The target is a bacterial mitomycin resistance protein. Its site is mostly helical, with adjoining loops, and the binder is an antibody Fv.

Target sequence: MNPDKVDRSRVSTHTDLPNIGKAGAKDLELLGIHTPEQLKSQCPFEMYARLCQQTATRHDPCVIDVFISITRFINGEAPRPWWAYTAERKQVLQDKQ

Starting design: VH: QVQLQESGPGLVKPSETLSLTCTVSGFSIRFYVLHWVRQAPGKGLEWLGVINYIGVPDYNTPFTSRLTISVDTSKNQFSLKLSSVTAADTAVYYCARQDHGALAHWGQGTLVTVSS VL: EIVLTQSPDFQSVTPKEKVTITCRASQSLSYSLHWYQQKPDQSPKLLIKHATTLESGIPSRFSGSGSGTDFTLTINSLEAEDAATYYCQQGLSEPWTFGQGTKLEIK

Computed backbone of the complex, before any changes:
């Protein structure tokens, strides 16, 4: 859903989350994440690694930014577009090296 | 090499606060989701709670009023405090790191006995 | 909360036999079910993640199957060192929960 349209009080399914459409919802199901609440304990970098492993595909790194956006949102941050997190993702990946 | 190690007092008096520290090496805790699990003598495993990579904790329902999980990223440590303990809180306490949605790395565990 | 029920609670087994342990969930987990081995006085050790994926360093005689509500851990050709308690654990929903355990002993 477009982050500008997200209403926290009405979130019940994956597509109610910021930056998540049908494809993103399918990815979350592949990861064994069936409700938005389950994102509270998820690490977006570990989710990305697991998605790549399960699909045998190297996904675009912006998928990490989407995963940051939904994990931050479910933990109380305002809904933001995924590209708001690109700089943070790049810094974390550099620090892990 | 990934390692986790629990530390703290092995004996705690009833009504006092149980306090444990998990010290980790081989990784930075700022990038991982970390859990506390306990096991009463002769019993099964009980999930206590988690702290996510942002530093936000979540607790198993019976413990929400007594349990605090926190992190100190500068010391590469995270901790557990369980207030108002009783004999029912006697257990081996484990810290664990989540990998790929599962608890792949565990500390050795530390026995805490609650006794007068 | 999601209840996991293991079967059997206890099994005495002969080396080289095939051993099957089951875990039944009170609601669908999809593949969010993990298996652990715990030997006496040791920490749990992850064997199988996401129902079917063998953890690195775990012997190939261990396998997992199932999805939804019914899951199975299989040990093909049991070894003596496999005497332990086995737990299933769901990672779908907080609070995370474990099965009650299945103890395997060697005859």
């Amino acid at each position: 859903m477009n982050p500008d349209k997200v209403d926290r009080s009405r979130v019940s399914t994956h597509t109610d989350l910021p930056n998540i459409g049908k494809a993103g919802a399918k990815d979350l199901e592949l990861l064994g994440i069936h409700t938005p609440e389950q994102l509270k304990s998820q690490c977006p970098f570990e989710m990305y690694a697991r998605l790549c492993q399960q699909t045998a595909t190297r996904h675009d790194p912006c998928v990490i930014d989407v995963f940051i956006s939904i994990t931050r949102f479910i933990n109380g941050e305002a809904p933001r577009p995924w590209w708001a997190y690109t700089a943070e993702r790049k810094q974390v990946l550099q620090d892990k090296q | 090499q990934v390692q986790l190690q629990e530390s703290g007092p092995g004996l705690v008096k009833p009504s006092e606060t149980l306090s444990l520290t998990c010290t980790v090496s081989g990784f930075s805790i700022r990038f991982y989701v970390l859990h506390w699990v306990r096991q009463a003598p002769g019993k099964g495993l009980e999930w206590l709670g988690v702290i996510n990579y942002i530093g936000v904790p979540d607790y198993n329902t019976p413990f929400t009023s007594r349990l605090t999980i926190s992190v100190d990223t500068s010391k590469n440590q995270f901790s557990l405090k369980l207030s108002s303990v009783t004999a029912a809180d006697t257990a081996v306490y484990y810290c664990a790191r989540q990998d790929h949605g599962a608890l792949a790395h565990w500390g050795q565990g530390t026995l805490v006995t609650v006794s007068s | 909360e999601i209840v996991l029920t293991q079967s059997p609670d206890f099994q005495s087994v002969t080396p080289k036999e095939k051993v099957t342990i089951t875990c039944r969930a009170s609601q669908s987990l999809s593949y969010s079910l993990h298996w652990y081995q715990q030997k006496p006085d040791q920490s749990p050790k992850l064997l199988i993640k996401h129902a079917t994926t063998l953890e690195s360093g775990i012997p190939s005689r261990f396998s997992g199957s199932g999805s939804g509500t019914d899951f199975t851990l299989t040990i093909n050709s049991l070894e003596a060192e496999d005497a332990a308690t086995y737990y299933c654990q769901q990672g779908l929903s907080e609070p995370w929960t474990f099965g009650q355990g299945t103890k395997l002993e060697i005859k």

Numbering is sequential along each chain. Binder residues are marked VH or VL, and unmarked residues are the target's. Every structure and effect on binding described here comes from computation, not experiment.

## Design 1: CDR-L1

Problem: What do VL p.Leu29Gln and p.Ser32Gln do together?

Solution: Predicted affinity decreases relative to the start, which remains the incumbent, or best design so far. Both original residues graze His34, and VL Ser32 also brushes Gly32. The variant cannot be placed reliably, and neither replacement can be singled out.

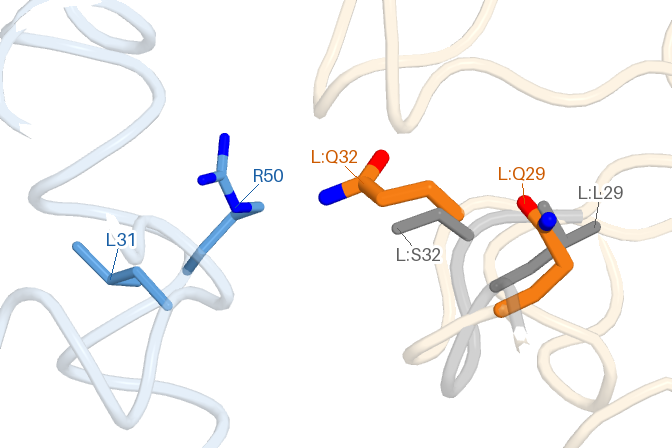
VL p.Leu29Gln and p.Ser32Gln, with the old binder overlaid on the new pose: old side chains gray, new ones orange, target Leu31 and Arg50 blue. Dashes in these pictures mark polar contacts in a single prediction; the discussion ignores those that don't recur across predictions.

## Design 2: CDR-H2

Problem: How does VH p.Asn52Gly fare?

Solution: It decreases predicted affinity. The asparagine hydrogen-bonds to Asn75 and the backbone of Lys40. Glycine has no side chain to bridge them, a likely cause, though its pose is uncertain.

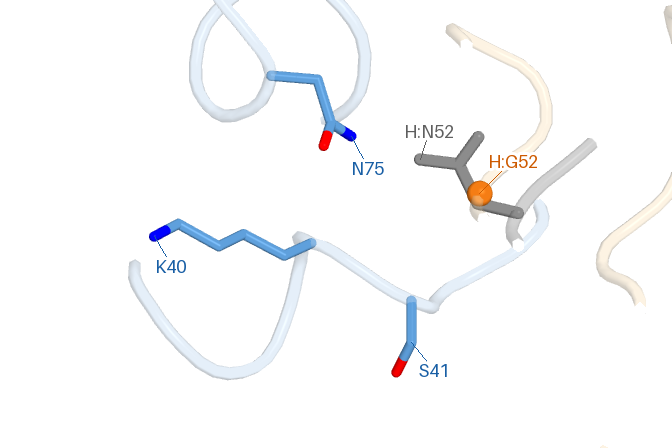
VH p.Asn52Gly with target Lys40, Ser41 and Asn75.

## Design 3: CDR-L3

Problem: What follows from VL p.Trp96Tyr?

Solution: Predicted affinity holds roughly level, so the incumbent stays. Tyrosine hydrogen-bonds to Ser41, which tryptophan only skims, but VL Ser30 loses its packing against His34. The two changes may cancel.

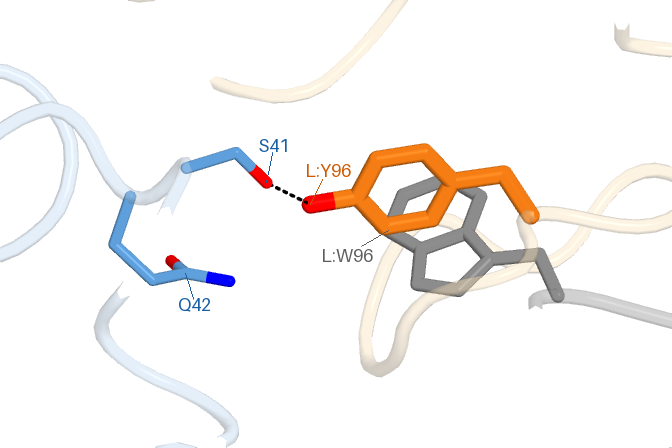
VL p.Trp96Tyr with target Ser41 and Gln42.

## Design 4: CDR-H2

Problem: What does VH p.Tyr53Leu do?

Solution: Predicted affinity decreases. Tyrosine rests against Cys43 and Pro44 and hydrogen-bonds to Thr71. Leucine offers neither a flat ring nor a hydroxyl, which may explain why no dependable pose emerges.

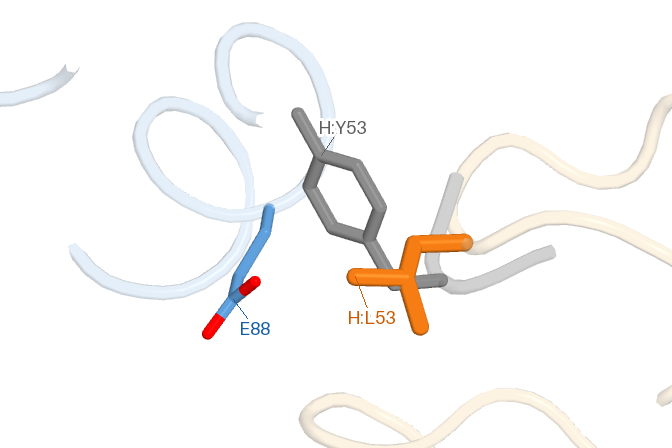
VH p.Tyr53Leu with target Glu88, the old binder overlaid on the new pose.

## Design 5: CDR-H2

Problem: What comes of reversing a charge with VH p.Asp58Arg?

Solution: Little changes in predicted affinity, and the replacement is not kept. Aspartate lightly contacts Lys40, whereas arginine lies against it and hydrogen-bonds to its backbone and to Asn75. Bringing two positive charges together may offset those bonds.

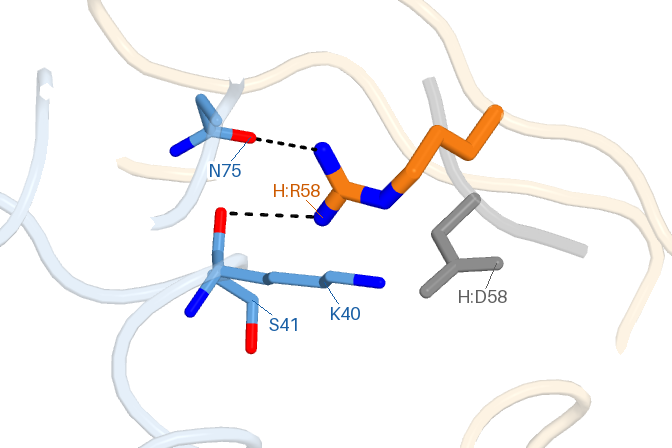
VH p.Asp58Arg with target Lys40, Ser41 and Asn75.

## Design 6: CDR-H2

Problem: How do VH p.Ile54Val and p.Val56Asn fare together?

Solution: The pair decreases predicted affinity. VH Ile54 packs against Arg72 and Asn75, while VH Val56 just reaches Asn75. Shortening the isoleucine could loosen that packing, but the new pose is unreliable and the effects are not separated here.

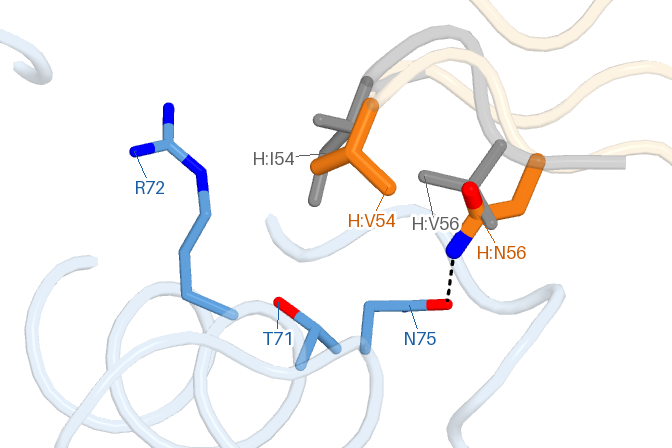
VH p.Ile54Val and p.Val56Asn with target Thr71, Arg72 and Asn75.

## Design 7: CDR-H2

Problem: What happens with VH p.Asn52Glu?

Solution: Predicted affinity decreases, and the binder's placement is uncertain. Glutamate is longer than asparagine and, when charged, cannot donate a side-chain hydrogen bond. Taken with the glycine result, this suggests that Asn75 and the Lys40 backbone suit a short, neutral amide.

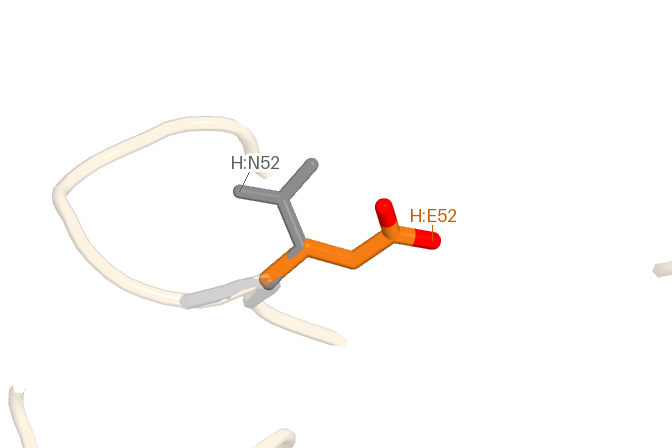
VH p.Asn52Glu, the old binder overlaid on the new pose, with no target residue near enough to draw.

## Design 8: CDR-L1

Problem: What is the effect of VL p.Tyr31Asn?

Solution: Predicted affinity increases, making this design the incumbent. Tyrosine has no lasting target contact, whereas asparagine hydrogen-bonds to His34. Its compact amide probably sits at a better distance from the histidine.

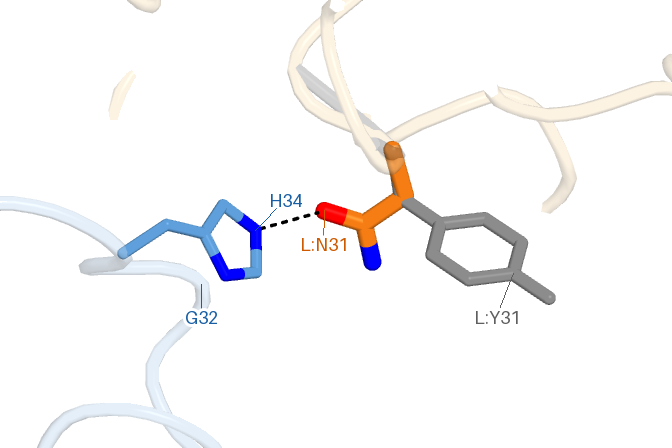
VL p.Tyr31Asn with target Gly32 and His34, the old binder overlaid on the new pose.

## Design 9: CDR-H1 and CDR-H3

Problem: What do VH p.Arg30Ser and p.His100Asp bring?

Solution: Together they decrease predicted affinity. VH Arg30 forms a salt bridge with Asp95, while serine finds no steady partner. VH Asp100 keeps histidine's backbone hydrogen bond to Glu46 and packing against Arg50, and adds a salt bridge to Arg50. The lost bridge may outweigh the new one, though neither replacement is tested alone.

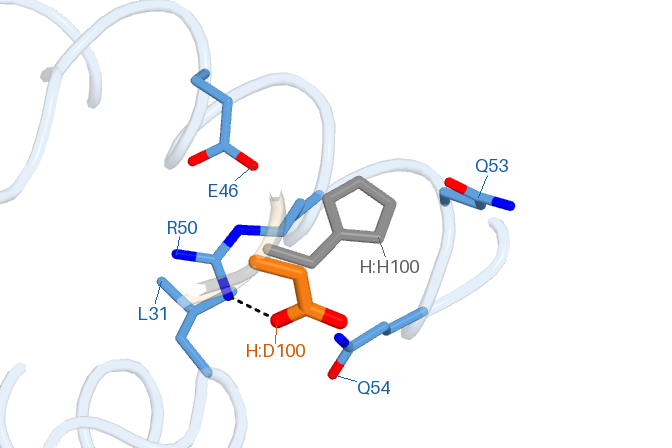
VH p.His100Asp with target residues including Glu46 and Arg50.

## Design 10: CDR-H2

Problem: What follows from VH p.Tyr53Thr with p.Asp58Trp?

Solution: Predicted affinity decreases sharply, and no trustworthy pose results. Threonine is probably too short to reproduce tyrosine's contacts with Cys43, Pro44 and Thr71. Tryptophan also adds bulk where aspartate grazes Lys40, so either or both could be responsible.

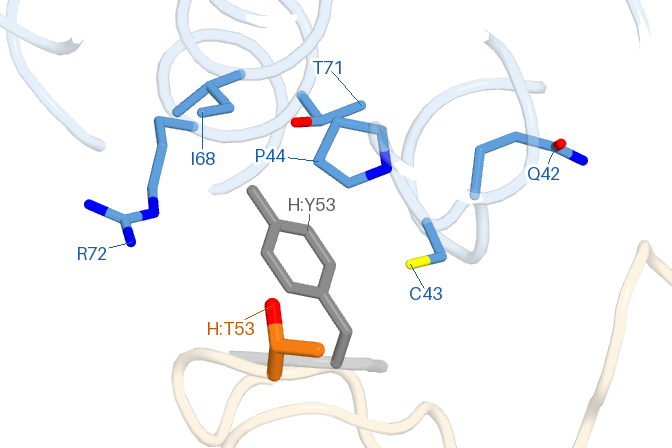
VH p.Tyr53Thr with target residues including Cys43, Pro44 and Thr71.

## Design 11: CDR-H1

Problem: How does VH p.Val33Ser fare?

Solution: A large increase in predicted affinity makes it the incumbent. Valine presses against Ser41 and Gln42. Serine still packs against Ser41 and hydrogen-bonds to its backbone, while VH Gln98 gains a further bond to Ser41. A small hydroxyl side chain seems to satisfy polar groups that valine merely covers.

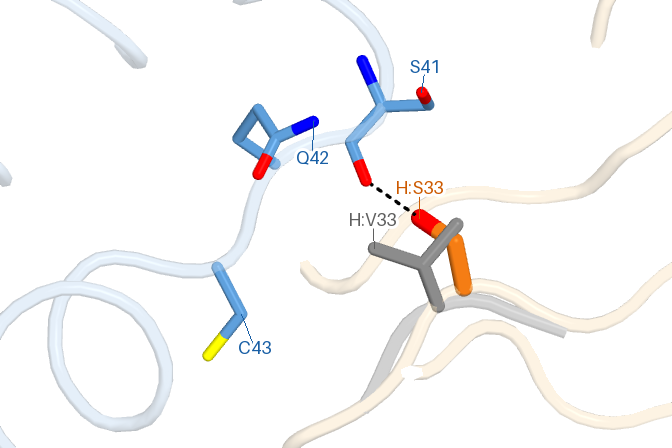
VH p.Val33Ser with target Ser41, Gln42 and Cys43.

## Design 12: CDR-H3

Problem: What does VH p.His100Ser do?

Solution: Predicted affinity is essentially unchanged, and the incumbent stands. Serine preserves the backbone bond to Glu46 and the packing against Arg50, and adds hydrogen bonds to both. These may do little more than replace bonds to water.

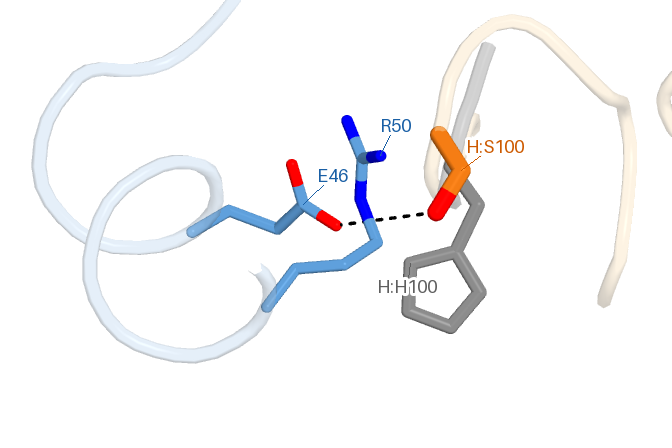
VH p.His100Ser with target Glu46 and Arg50.

## Design 13: CDR-H2 and CDR-L3

Problem: What happens when VH p.Val56Asn joins VL p.Glu94Leu?

Solution: Predicted affinity stays about the same, and neither is kept. Asparagine turns valine's faint contact with Asn75 into a hydrogen bond. Leucine trades a backbone bond to Glu37 for packing against Lys40, and VH Phe31 gains contact with Phe45. Tolerance of VH Asn56 here hints that VH p.Ile54Val drives the loss in design 6.

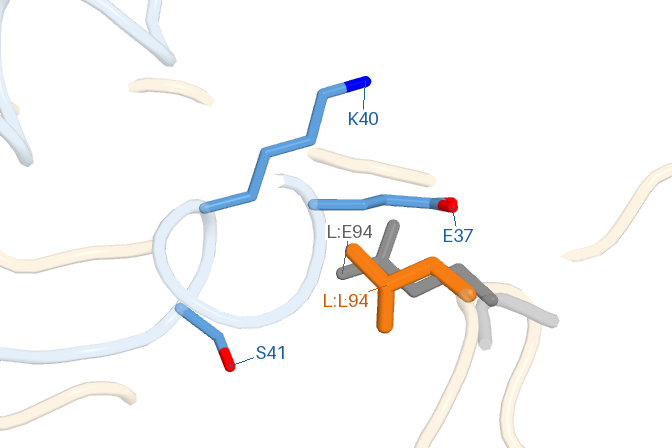
VL p.Glu94Leu with target Glu37, Lys40 and Ser41.

## Design 14: CDR-H3

Problem: What comes of VH p.His100Ser with p.Gly101Leu?

Solution: Predicted affinity increases, and both enter the incumbent. Glycine only skims Gln42, while leucine packs against Gln38. VH Ser100 keeps the packing against Arg50, hydrogen-bonds to it, and makes its backbone bond to Gln42 instead of Glu46. VH Phe31 gains packing against Cys43 and Phe45, although VH Gln98 loses its bond to the Ser41 backbone. Since serine alone is neutral, leucine's added surface probably supplies the gain, perhaps with serine's help.

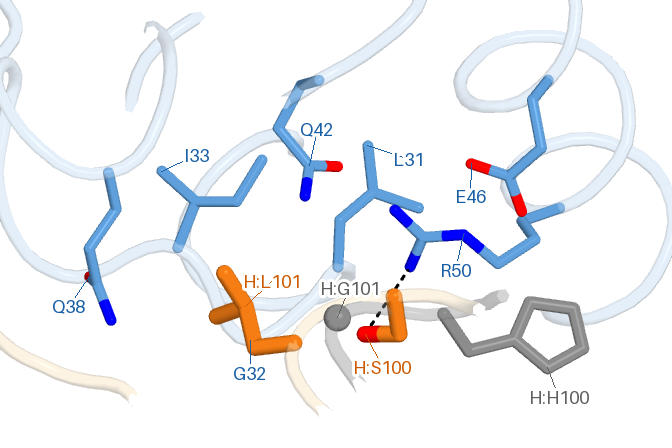
VH p.His100Ser and p.Gly101Leu with target residues including Gln38, Gln42, Glu46 and Arg50.

## Design 15: CDR-L3

Problem: What does VL p.Glu94Leu do alone?

Solution: It leaves predicted affinity about level and is not carried forward. The backbone bond to Glu37 gives way to a glancing contact with Lys40. The contacts do not explain why this costs so little.

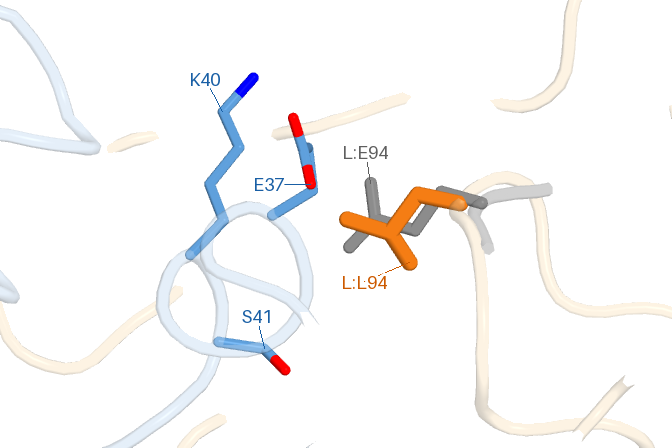
VL p.Glu94Leu with target Glu37, Lys40 and Ser41.

## Design 16: CDR-L1 and CDR-L3

Problem: How do VL p.Ser30Pro and p.Leu92Val fare?

Solution: With no clear shift in predicted affinity, the incumbent remains. Proline rests against His34 as serine does, and valine keeps leucine's light contacts with Thr35 and Gln38 while brushing Glu37. VH Tyr32 gains packing against Glu46, possibly balancing the loss of VH Ser100's contacts with Arg50.

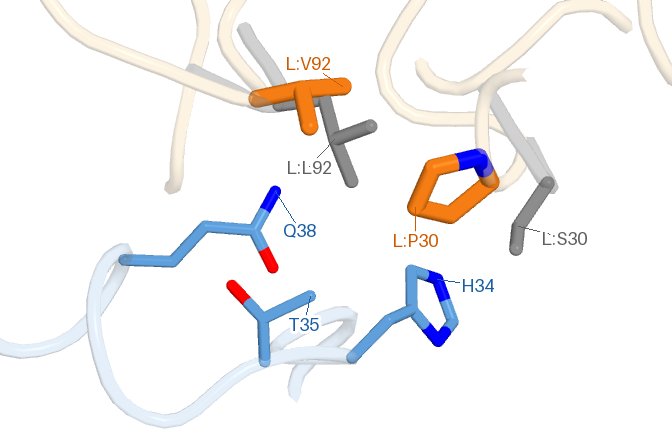
VL p.Ser30Pro and p.Leu92Val with target His34, Thr35 and Gln38.

## What the predictions favor

Design 14 is best overall, with predicted affinity far above the start. It carries VL p.Tyr31Asn together with VH p.Val33Ser, p.His100Ser and p.Gly101Leu.

Final design: VH: QVQLQESGPGLVKPSETLSLTCTVSGFSIRFYSLHWVRQAPGKGLEWLGVINYIGVPDYNTPFTSRLTISVDTSKNQFSLKLSSVTAADTAVYYCARQDSLALAHWGQGTLVTVSS VL: EIVLTQSPDFQSVTPKEKVTITCRASQSLSNSLHWYQQKPDQSPKLLIKHATTLESGIPSRFSGSGSGTDFTLTINSLEAEDAATYYCQQGLSEPWTFGQGTKLEIK

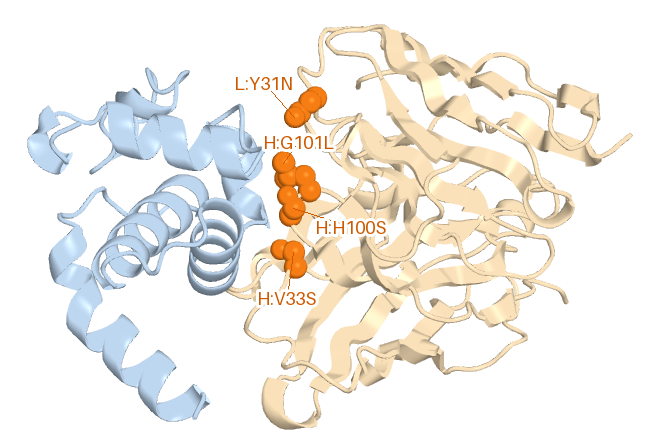
The final complex, with the target pale blue, the binder pale orange and side chains that differ from the start as orange spheres.

The predictions favor small polar side chains where the target offers close hydrogen-bond partners: VH Ser33 at Ser41, VL Asn31 at His34, and VH Asn52 between Lys40 and Asn75. Larger residues supply the modelled packing: VH Tyr53 against Cys43 and Pro44 with a bond to Thr71, VH Phe31 against Phe45 and Val92, VH Ile54 against Arg72, and VH Leu101, alongside VH Ser100, against Gln38.

They disfavor glycine or glutamate at VH position 52 and losing the tyrosine at VH position 53. Paired replacements suggest, less firmly, keeping VH Arg30 and VH Ile54 and avoiding glutamines together at VL positions 29 and 32. Extra hydrogen bonds alone, as with VH Arg58, VH Ser100 or VL Tyr96, do not ensure an increase in predicted affinity.